Q: How does a nanobody grip a largely helical surface where small hydrophobic patches lie among exposed acidic side chains? That is the problem posed by this target, a metal-binding protein.

The target sequence is: MGERTEILVCIKCKRGTDVTDDGERPGQRLFDELQARGLPEGLDLRAVECLQNCDSGCSVALRGGGDKWTYLYGNLHEASHLDTLIEGAALYHETSDGLIPWRTRPEHFKRNCIARIPPLEDNNG

The starting nanobody, numbered sequentially along its chain, is: EVQLLESGGGEVQPGGSLRLSCAASGFLFGYFSMSWYRQAPGKQREWVSVIKLSGSIEYAESVKGRFTISRDNAKNTLYLQMSSLRAEDTAVYYCVRTLSSEYRRDYEDAGYWGQGTLVTVKP

Predicted starting complex, target first:
Amino acid sequence: MGERTEILVCIKCKRGTDVTDDGERPGQRLFDELQARGLPEGLDLRAVECLQNCDSGCSVALRGGGDKWTYLYGNLHEASHLDTLIEGAALYHETSDGLIPWRTRPEHFKRNCIARIPPLEDNNG
Amino acid sequence: EVQLLESGGGEVQPGGSLRLSCAASGFLFGYFSMSWYRQAPGKQREWVSVIKLSGSIEYAESVKGRFTISRDNAKNTLYLQMSSLRAEDTAVYYCVRTLSSEYRRDYEDAGYWGQGTLVTVKP
Repeated sequence: MGERTEILVCIKCKRGTDVTDDGERPGQRLFDELQARGLPEGLDLRAVECLQNCDSGCSVALRGGGDKWTYLYGNLHEASHLDTLIEGAALYHETSDGLIPWRTRPEHFKRNCIARIPPLEDNNG
Repeated sequence: EVQLLESGGGEVQPGGSLRLSCAASGFLFGYFSMSWYRQAPGKQREWVSVIKLSGSIEYAESVKGRFTISRDNAKNTLYLQMSSLRAEDTAVYYCVRTLSSEYRRDYEDAGYWGQGTLVTVKP
């Protein structure tokens, strides 16, 4: 119960000029393809709006509850990074603190971390 | 808690066959890519094959056509069927939990490693 990992996908991502006349955005495609793939028990997919990544590809946040750091990753593309996201989310899920060990961290995650946010239960409150 | 336990190694004549197995536990097996690596005596570890999370499969050129990787997610087991074995295939074979984009790395950071199983092809 308390070990759930949320994968928050920005569905409003336009990835520059990738949006077609039918209006489907790259972020929505990324969300839909993750959902179609089926995620393991304990990983939850959630659609959100991303306020900072209009032109830098798609962004995803990994969040695991009050004890874990939250990580925001960018430059994600549904054609290239679907497996990376699933594997990376599973690795994040294995951690106690949200910090995937550098040695095993996906290269994309090493190079494309936008932000990390401390756990809700910070020592400073 | 990630555990990878290889079996099926042994001695074989040139042209022979072996099937390696790797029992996995302690992680979400079906949601990771899995690889085989090998290390011949006095050589660096080298990548042999990957079966990716997506089901895509790749082989090192030196084994293509002779080795077949497969997995059984219900049994948490990775396999390597080796045929037409040659003396240069003599090595310790390692089962490795890898990532879909990073399975060919030449350095030790490819993932979690099993203890290995020795395959010896007689000269």

A: It has to cover the nonpolar patches while offering polar partners to any carboxylates it shields from water. All structures and binding outcomes here are computed, not measured. Each candidate carries substitutions in the binder and is compared with its parent, the best design so far.

Q: Binder Y31 rests on target L39, P40 and I86, R97 forms a salt bridge with target E94, and S100 touches target D83 and hydrogen-bonds to E87. Does the Y31->F + R97->K + S100->R candidate bind more tightly than the parent?

A: No, it is predicted to bind far less tightly. No reliable pose emerges. Replacing a small serine with arginine is the most drastic change, but the effects cannot be separated.

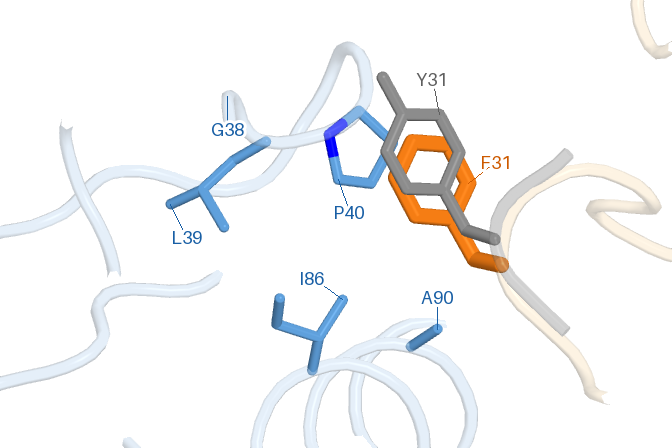
Y31->F near target L39, P40 and I86, with the old side chain gray, the new one orange and target residues blue. In every panel, a dashed line is a polar contact in that particular model; the text goes by what most predictions agree on, which may be fewer bonds.

Q: Beside Y31 in CDR1, F32 lies against target A90 and L91, and S33 hydrogen-bonds to target E87. How does Y31->E + F32->Y + S33->N look for binding?

A: Poor; predicted binding deteriorates sharply, and the binder's placement is uncertain. A carboxylate facing the nonpolar patch that Y31 covers may contribute.

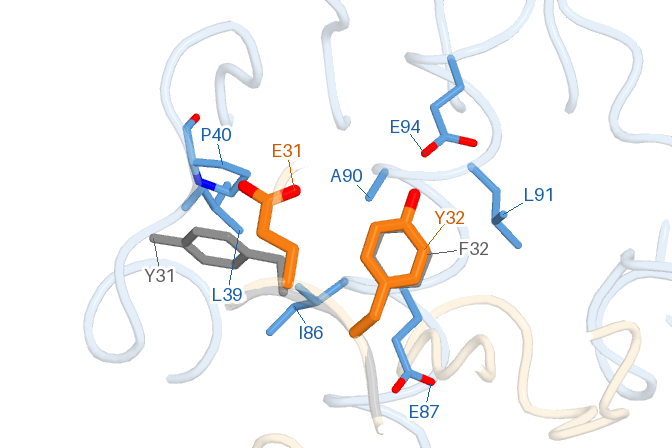
Y31->E + F32->Y overlaid on the parent's pose, near target P40, I86, A90 and L91.

Q: Consider L99->Y in CDR3, where leucine nestles against target E87 and P106. Does it raise, lower or preserve binding?

A: It greatly lowers predicted binding, leaving no dependable pose. The space probably cannot accommodate a rigid aromatic ring.

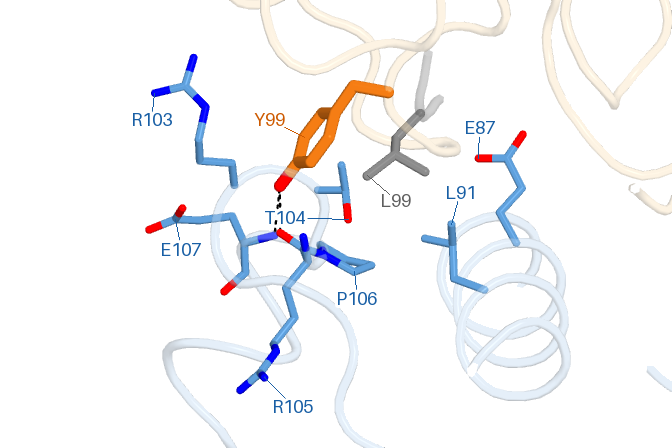
L99->Y among target E87, L91 and P106.

Q: Binder S33 hydrogen-bonds to target E87 through both backbone and side chain. Is binding better with S33->F?

A: No, it is predicted to be worse. The ring reaches target D83, but the bonds to E87 disappear. Despite some new contacts elsewhere, binder L53 also loses target E87, and binder E102 loses target P106 and its bond to the E107 backbone. The added bulk seems to shift the interface.

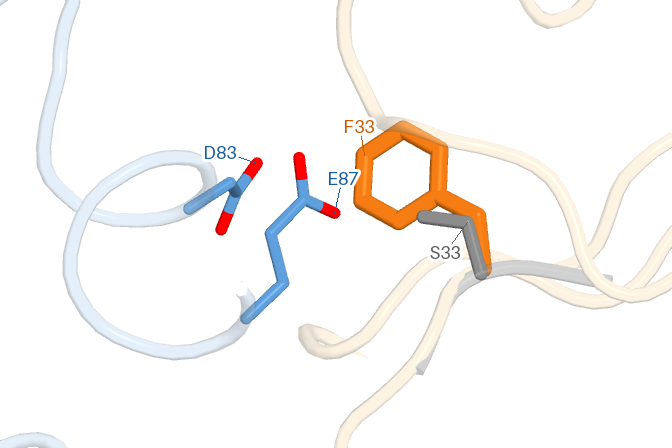
S33->F beside target D83 and E87.

Q: Binder F27 grazes target E94, R97 pairs with that same glutamate, and S100 bonds to target E87. What does F27->V + R97->F + S100->T do to the strength of the complex?

A: It weakens the modelled complex severely, with no clear docking arrangement. Phenylalanine cannot keep the salt bridge, and threonine's methyl may crowd target E87, though neither is tested alone.

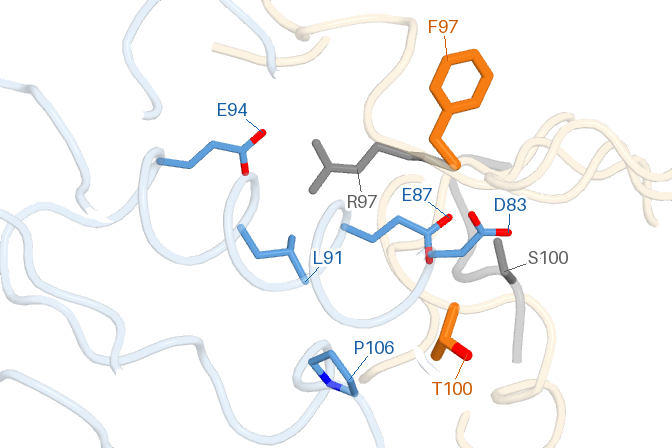
R97->F + S100->T overlaid on the parent's pose, near target D83, E87 and E94.

Q: Binder F32 contacts target A90 and L91. Where does F32->H stand relative to the parent?

A: Ahead in predicted binding, so it becomes the parent. Histidine stays against target L91 and adds a hydrogen bond to E94. Binder L28 gains contact with target A90 and E94, including a backbone hydrogen bond to the latter, while binder R105 loses both its salt bridge to target E107 and its proximity to the like-charged K110. A polar ring probably suits this boundary between nonpolar and acidic surface.

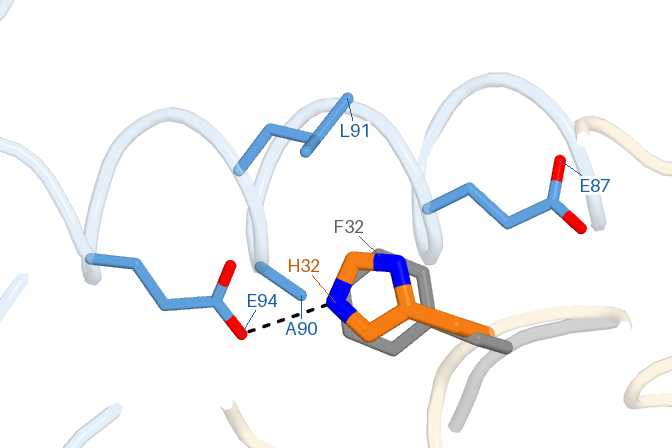
F32->H beside target A90, L91 and E94.

Q: Binder L99 and S100 both engage target E87, while E102 touches target P106 and bonds to the E107 backbone. Does L99->Y + S100->G + E102->Y bind more tightly than the new parent?

A: No, much less tightly by prediction, and its contacts are unresolved. L99->Y is already harmful alone in the starting design, and losing serine's hydroxyl may add to the cost.

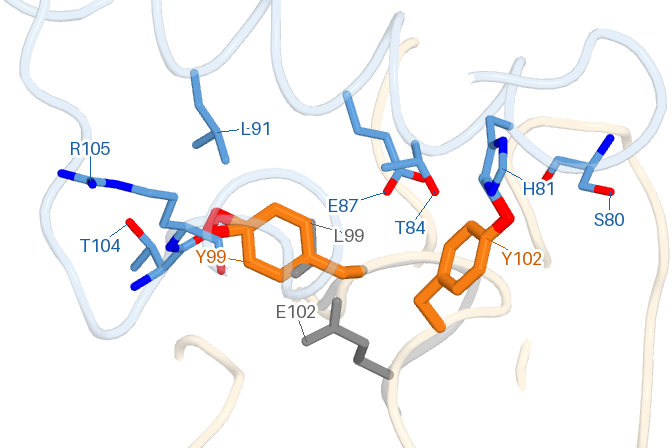
L99->Y + E102->Y near target H81, T84, E87 and T104.

Q: Binder L28 now sits against target P40, A90 and E94, with its backbone bonded to E94. How does L28->T look?

A: Poor; computed binding falls steeply. Threonine only brushes target P40 and E94, and the hydrogen bond is gone. It is probably too short and polar to fill leucine's place.

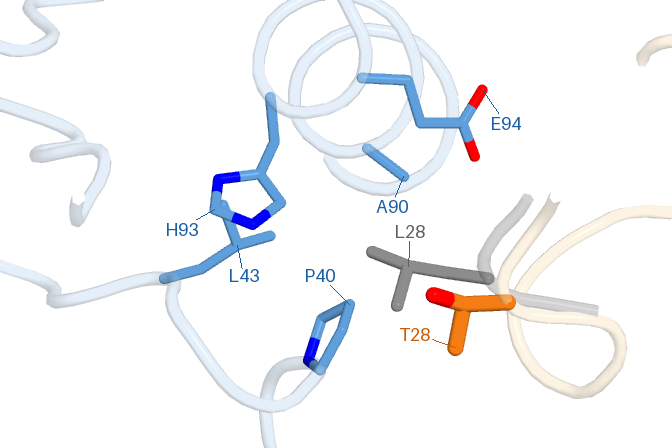
L28->T among target P40, A90 and E94.

Q: Consider G111->L, where glycine lightly touches target R103 and T104. Does it raise, lower or preserve binding?

A: It lowers predicted binding. Leucine makes fuller contact with both residues, so the contacts do not explain the loss. The loop may need glycine's backbone freedom.

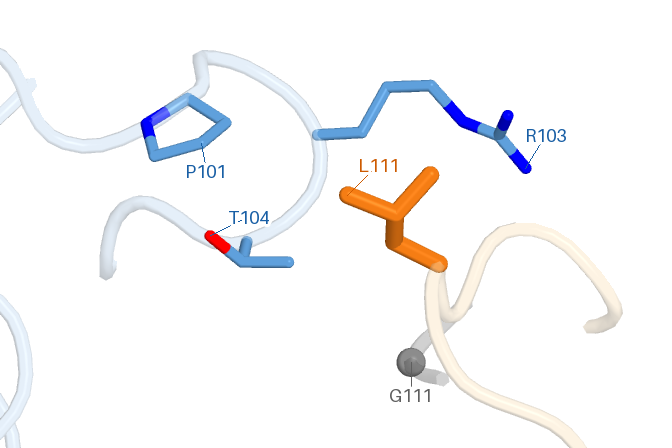
G111->L near target R103 and T104, with the parent overlaid on the new pose.

Q: In CDR2, L53 leans on target D83, I86 and E87. Does the binder do better with L53->K?

A: No, binding is predicted to be far worse, with no trustworthy pose. Although two acids are nearby, the position probably depends on nonpolar packing against target I86 and the acids' carbon stems.

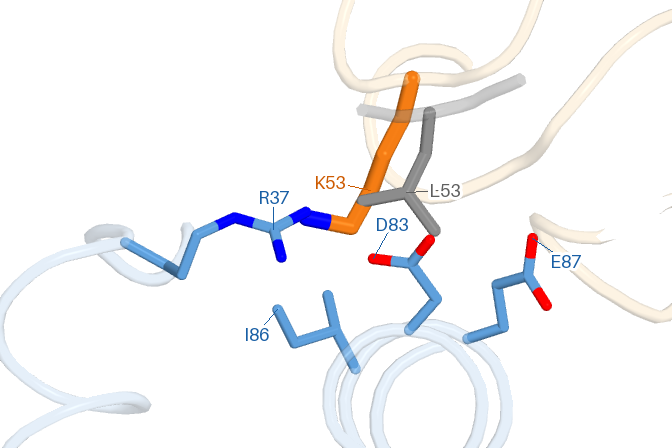
L53->K overlaid on the parent's pose, near target D83, I86 and E87.

Q: Binder L28 and Y31 share target P40, and H32 touches target L91 and bonds to E94. What does L28->H + Y31->N + H32->K do to the complex?

A: It is expected to weaken it greatly, and no settled pose appears. Making all three side chains more polar plausibly strips CDR1 of its hydrophobic grip.

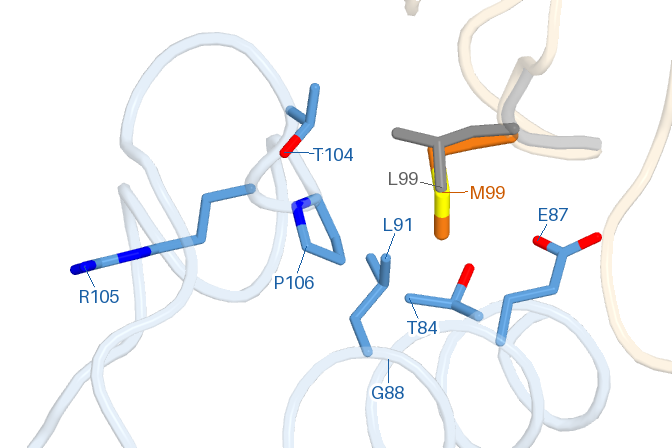
L99->M among target E87, L91 and P106.

Q: That leaves L99->M, a candidate that comes just before the CDR1 triple and shares its parent. With leucine lying against target E87 and P106, where does it stand?

A: Far behind the parent in predicted binding. Methionine touches the same two residues, so the contacts offer no explanation. Leucine's compact, branched shape may fit better than a flexible chain. Neither this candidate nor the CDR1 triple is kept.

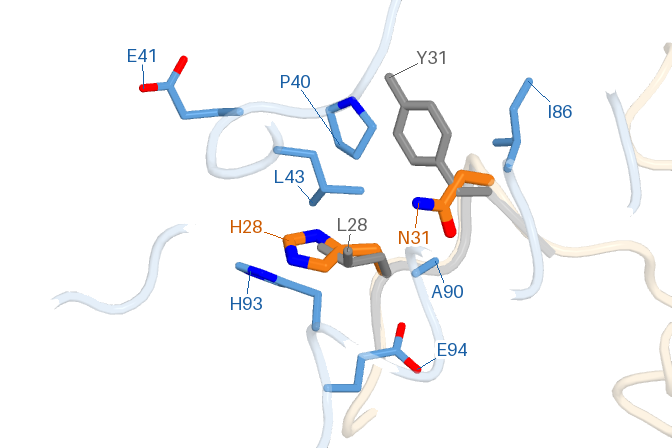
L28->H + Y31->N overlaid on the parent's pose, near target P40, I86, A90 and E94.

Q: Binder S100 bonds to target E87 through backbone and hydroxyl, D109 skims target R103, and G111 skims target R103 and T104. Does S100->D + D109->L + G111->N bind more tightly than the parent?

A: No, far less tightly in the prediction. D100 keeps only the backbone bond and brings negative charge close to target D83. L109 finds no lasting partner, although binder N111 and L99 both meet target T104. Repulsion and the missing hydroxyl are plausible causes.

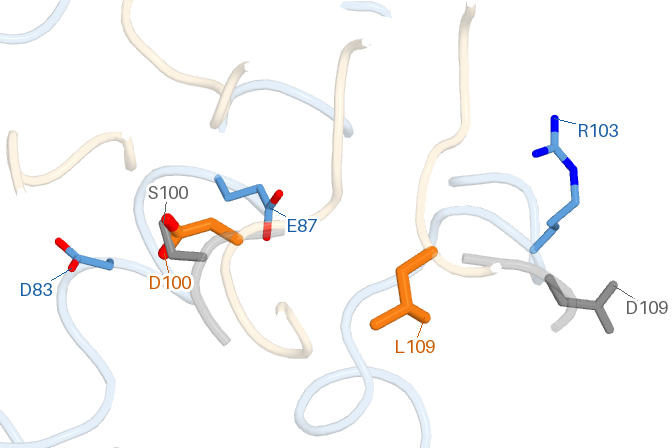
S100->D + D109->L near target D83, E87 and R103.

Q: Binder S101 has only glancing contact with target T84, as D109 has with target R103, and A110 has no steady partner. How does S101->K + D109->G + A110->Y look?

A: Promising: predicted binding improves, and this becomes the parent. K101 hydrogen-bonds to the backbone of target S80, the G109 backbone bonds to target R103, and Y110 brushes target R103 and K110. Binder L28 also reaches target M1. The gains apparently outweigh binder S33 losing a bond to target E87 and binder E102 approaching that acid, but no single substitution can take the credit.

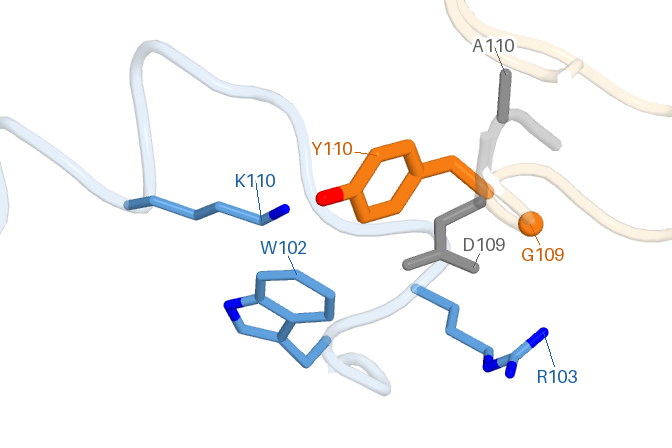
D109->G + A110->Y near target W102, R103 and K110.

Q: Consider S100->N, with serine still hydrogen-bonded to target E87. Does it raise, lower or preserve binding?

A: It lowers predicted binding drastically, and the pose becomes uncertain. Asparagine can donate hydrogen bonds too, so serine's small size and hydroxyl placement probably matter.

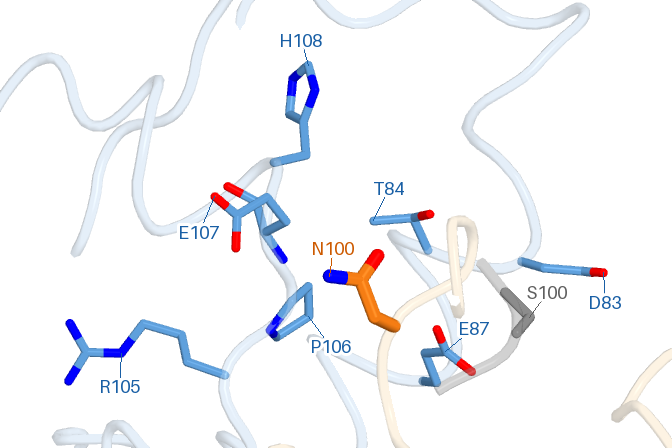
S100->N overlaid on the parent's pose, near target D83, T84 and E87.

Q: Binder G111 now makes a backbone-to-backbone hydrogen bond with target R103. Is binding better with G111->E?

A: No, it is computed to be much worse, without a reliable pose. Glutamate could in principle pair with the arginine, but this result and the leucine one suggest that a side chain disturbs the close backbone approach.

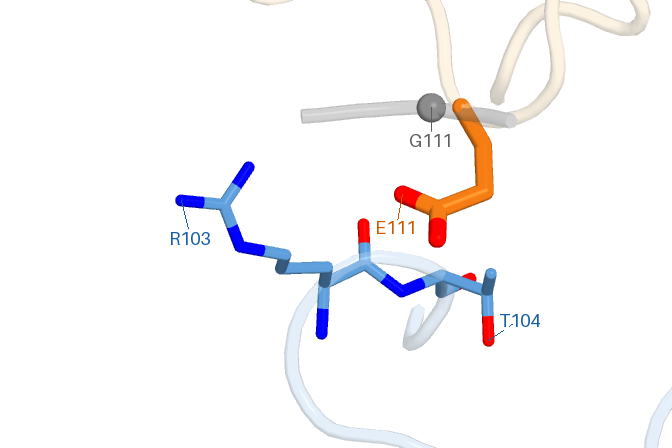
G111->E beside target R103 and T104.

Q: Binder E102 bonds to the backbone of target E107 while lying near E87. Binder R105 again forms a salt bridge with target E107, and Y110 grazes target R103 and K110. What does E102->D + R105->H + Y110->F do to the complex?

A: It weakens it in the prediction. D102 scarcely reaches target E107, H105 has no consistent contact, and F110 only skims target R103. Binder L28 also loses target M1. The shorter side chains at 102 and 105 probably cannot span the gap.

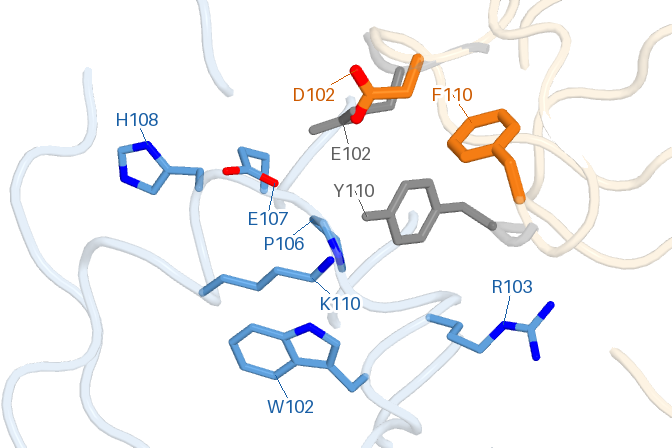
E102->D + Y110->F near target R103, E107 and K110.

Q: Binder L28 contacts target M1, P40, A90 and E94, S54 brushes target R37 and D83, and L99 rests on target E87 and P106. Where does L28->R + S54->Y + L99->V stand?

A: Far behind the parent in predicted binding, with no well-defined pose. Both leucines are sensitive to single substitutions, so their loss is a likely cause; the effect of S54->Y remains unknown.

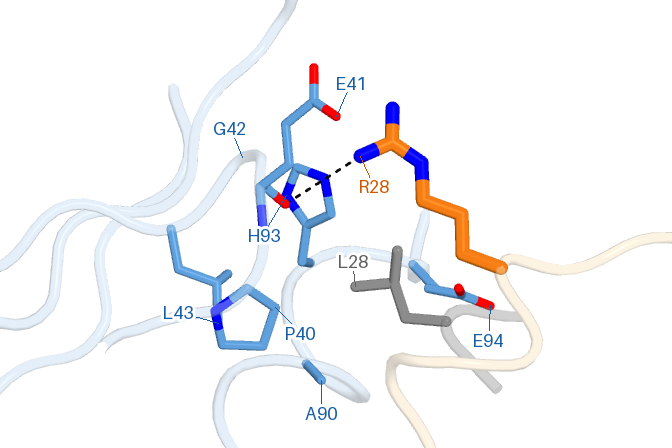
L28->R among target P40, A90 and E94.

Q: Which design is best overall?

A: The one carrying F32->H + S101->K + D109->G + A110->Y. It is predicted to bind far better than the start, and its interface is modelled with confidence.

Its sequence is: EVQLLESGGGEVQPGGSLRLSCAASGFLFGYHSMSWYRQAPGKQREWVSVIKLSGSIEYAESVKGRFTISRDNAKNTLYLQMSSLRAEDTAVYYCVRTLSKEYRRDYEGYGYWGQGTLVTVKP

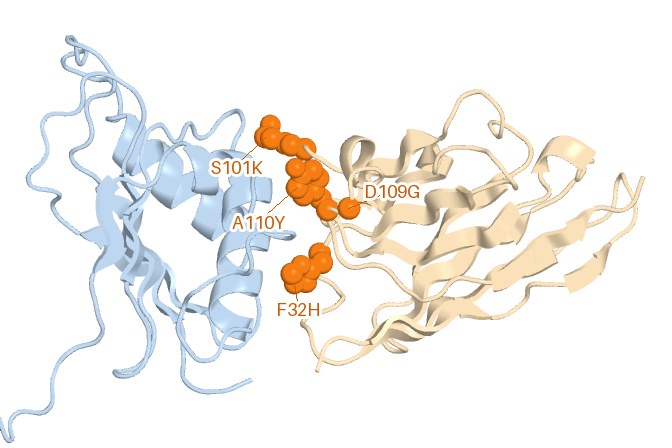
The whole final complex, with the target pale blue, the binder pale orange and side chains that differ from the start as orange spheres.

Q: What does this target want from a binder?

A: The predictions favor leucine at binder positions 28, 53 and 99, covering target P40 and A90, I86, and P106 respectively, with aromatic Y31 over target L39 and P40. The target's acids take well-placed polar partners: small S100 for E87, H32 and R97 for E94, and long R105 for E107, whose backbone also bonds to binder E102. As a group, binder K101, G109 and Y110 are favored, with lysine reaching target S80 and the glycines at 109 and 111 letting the backbone meet target R103.

They disfavor replacing those leucines, even with methionine at 99, enlarging binder S33, S100 or G111, and shortening E102 and R105 together. They also argue against adding a charge merely because an opposite one lies nearby, as at binder positions 53 and 111, where shape appears to count for more.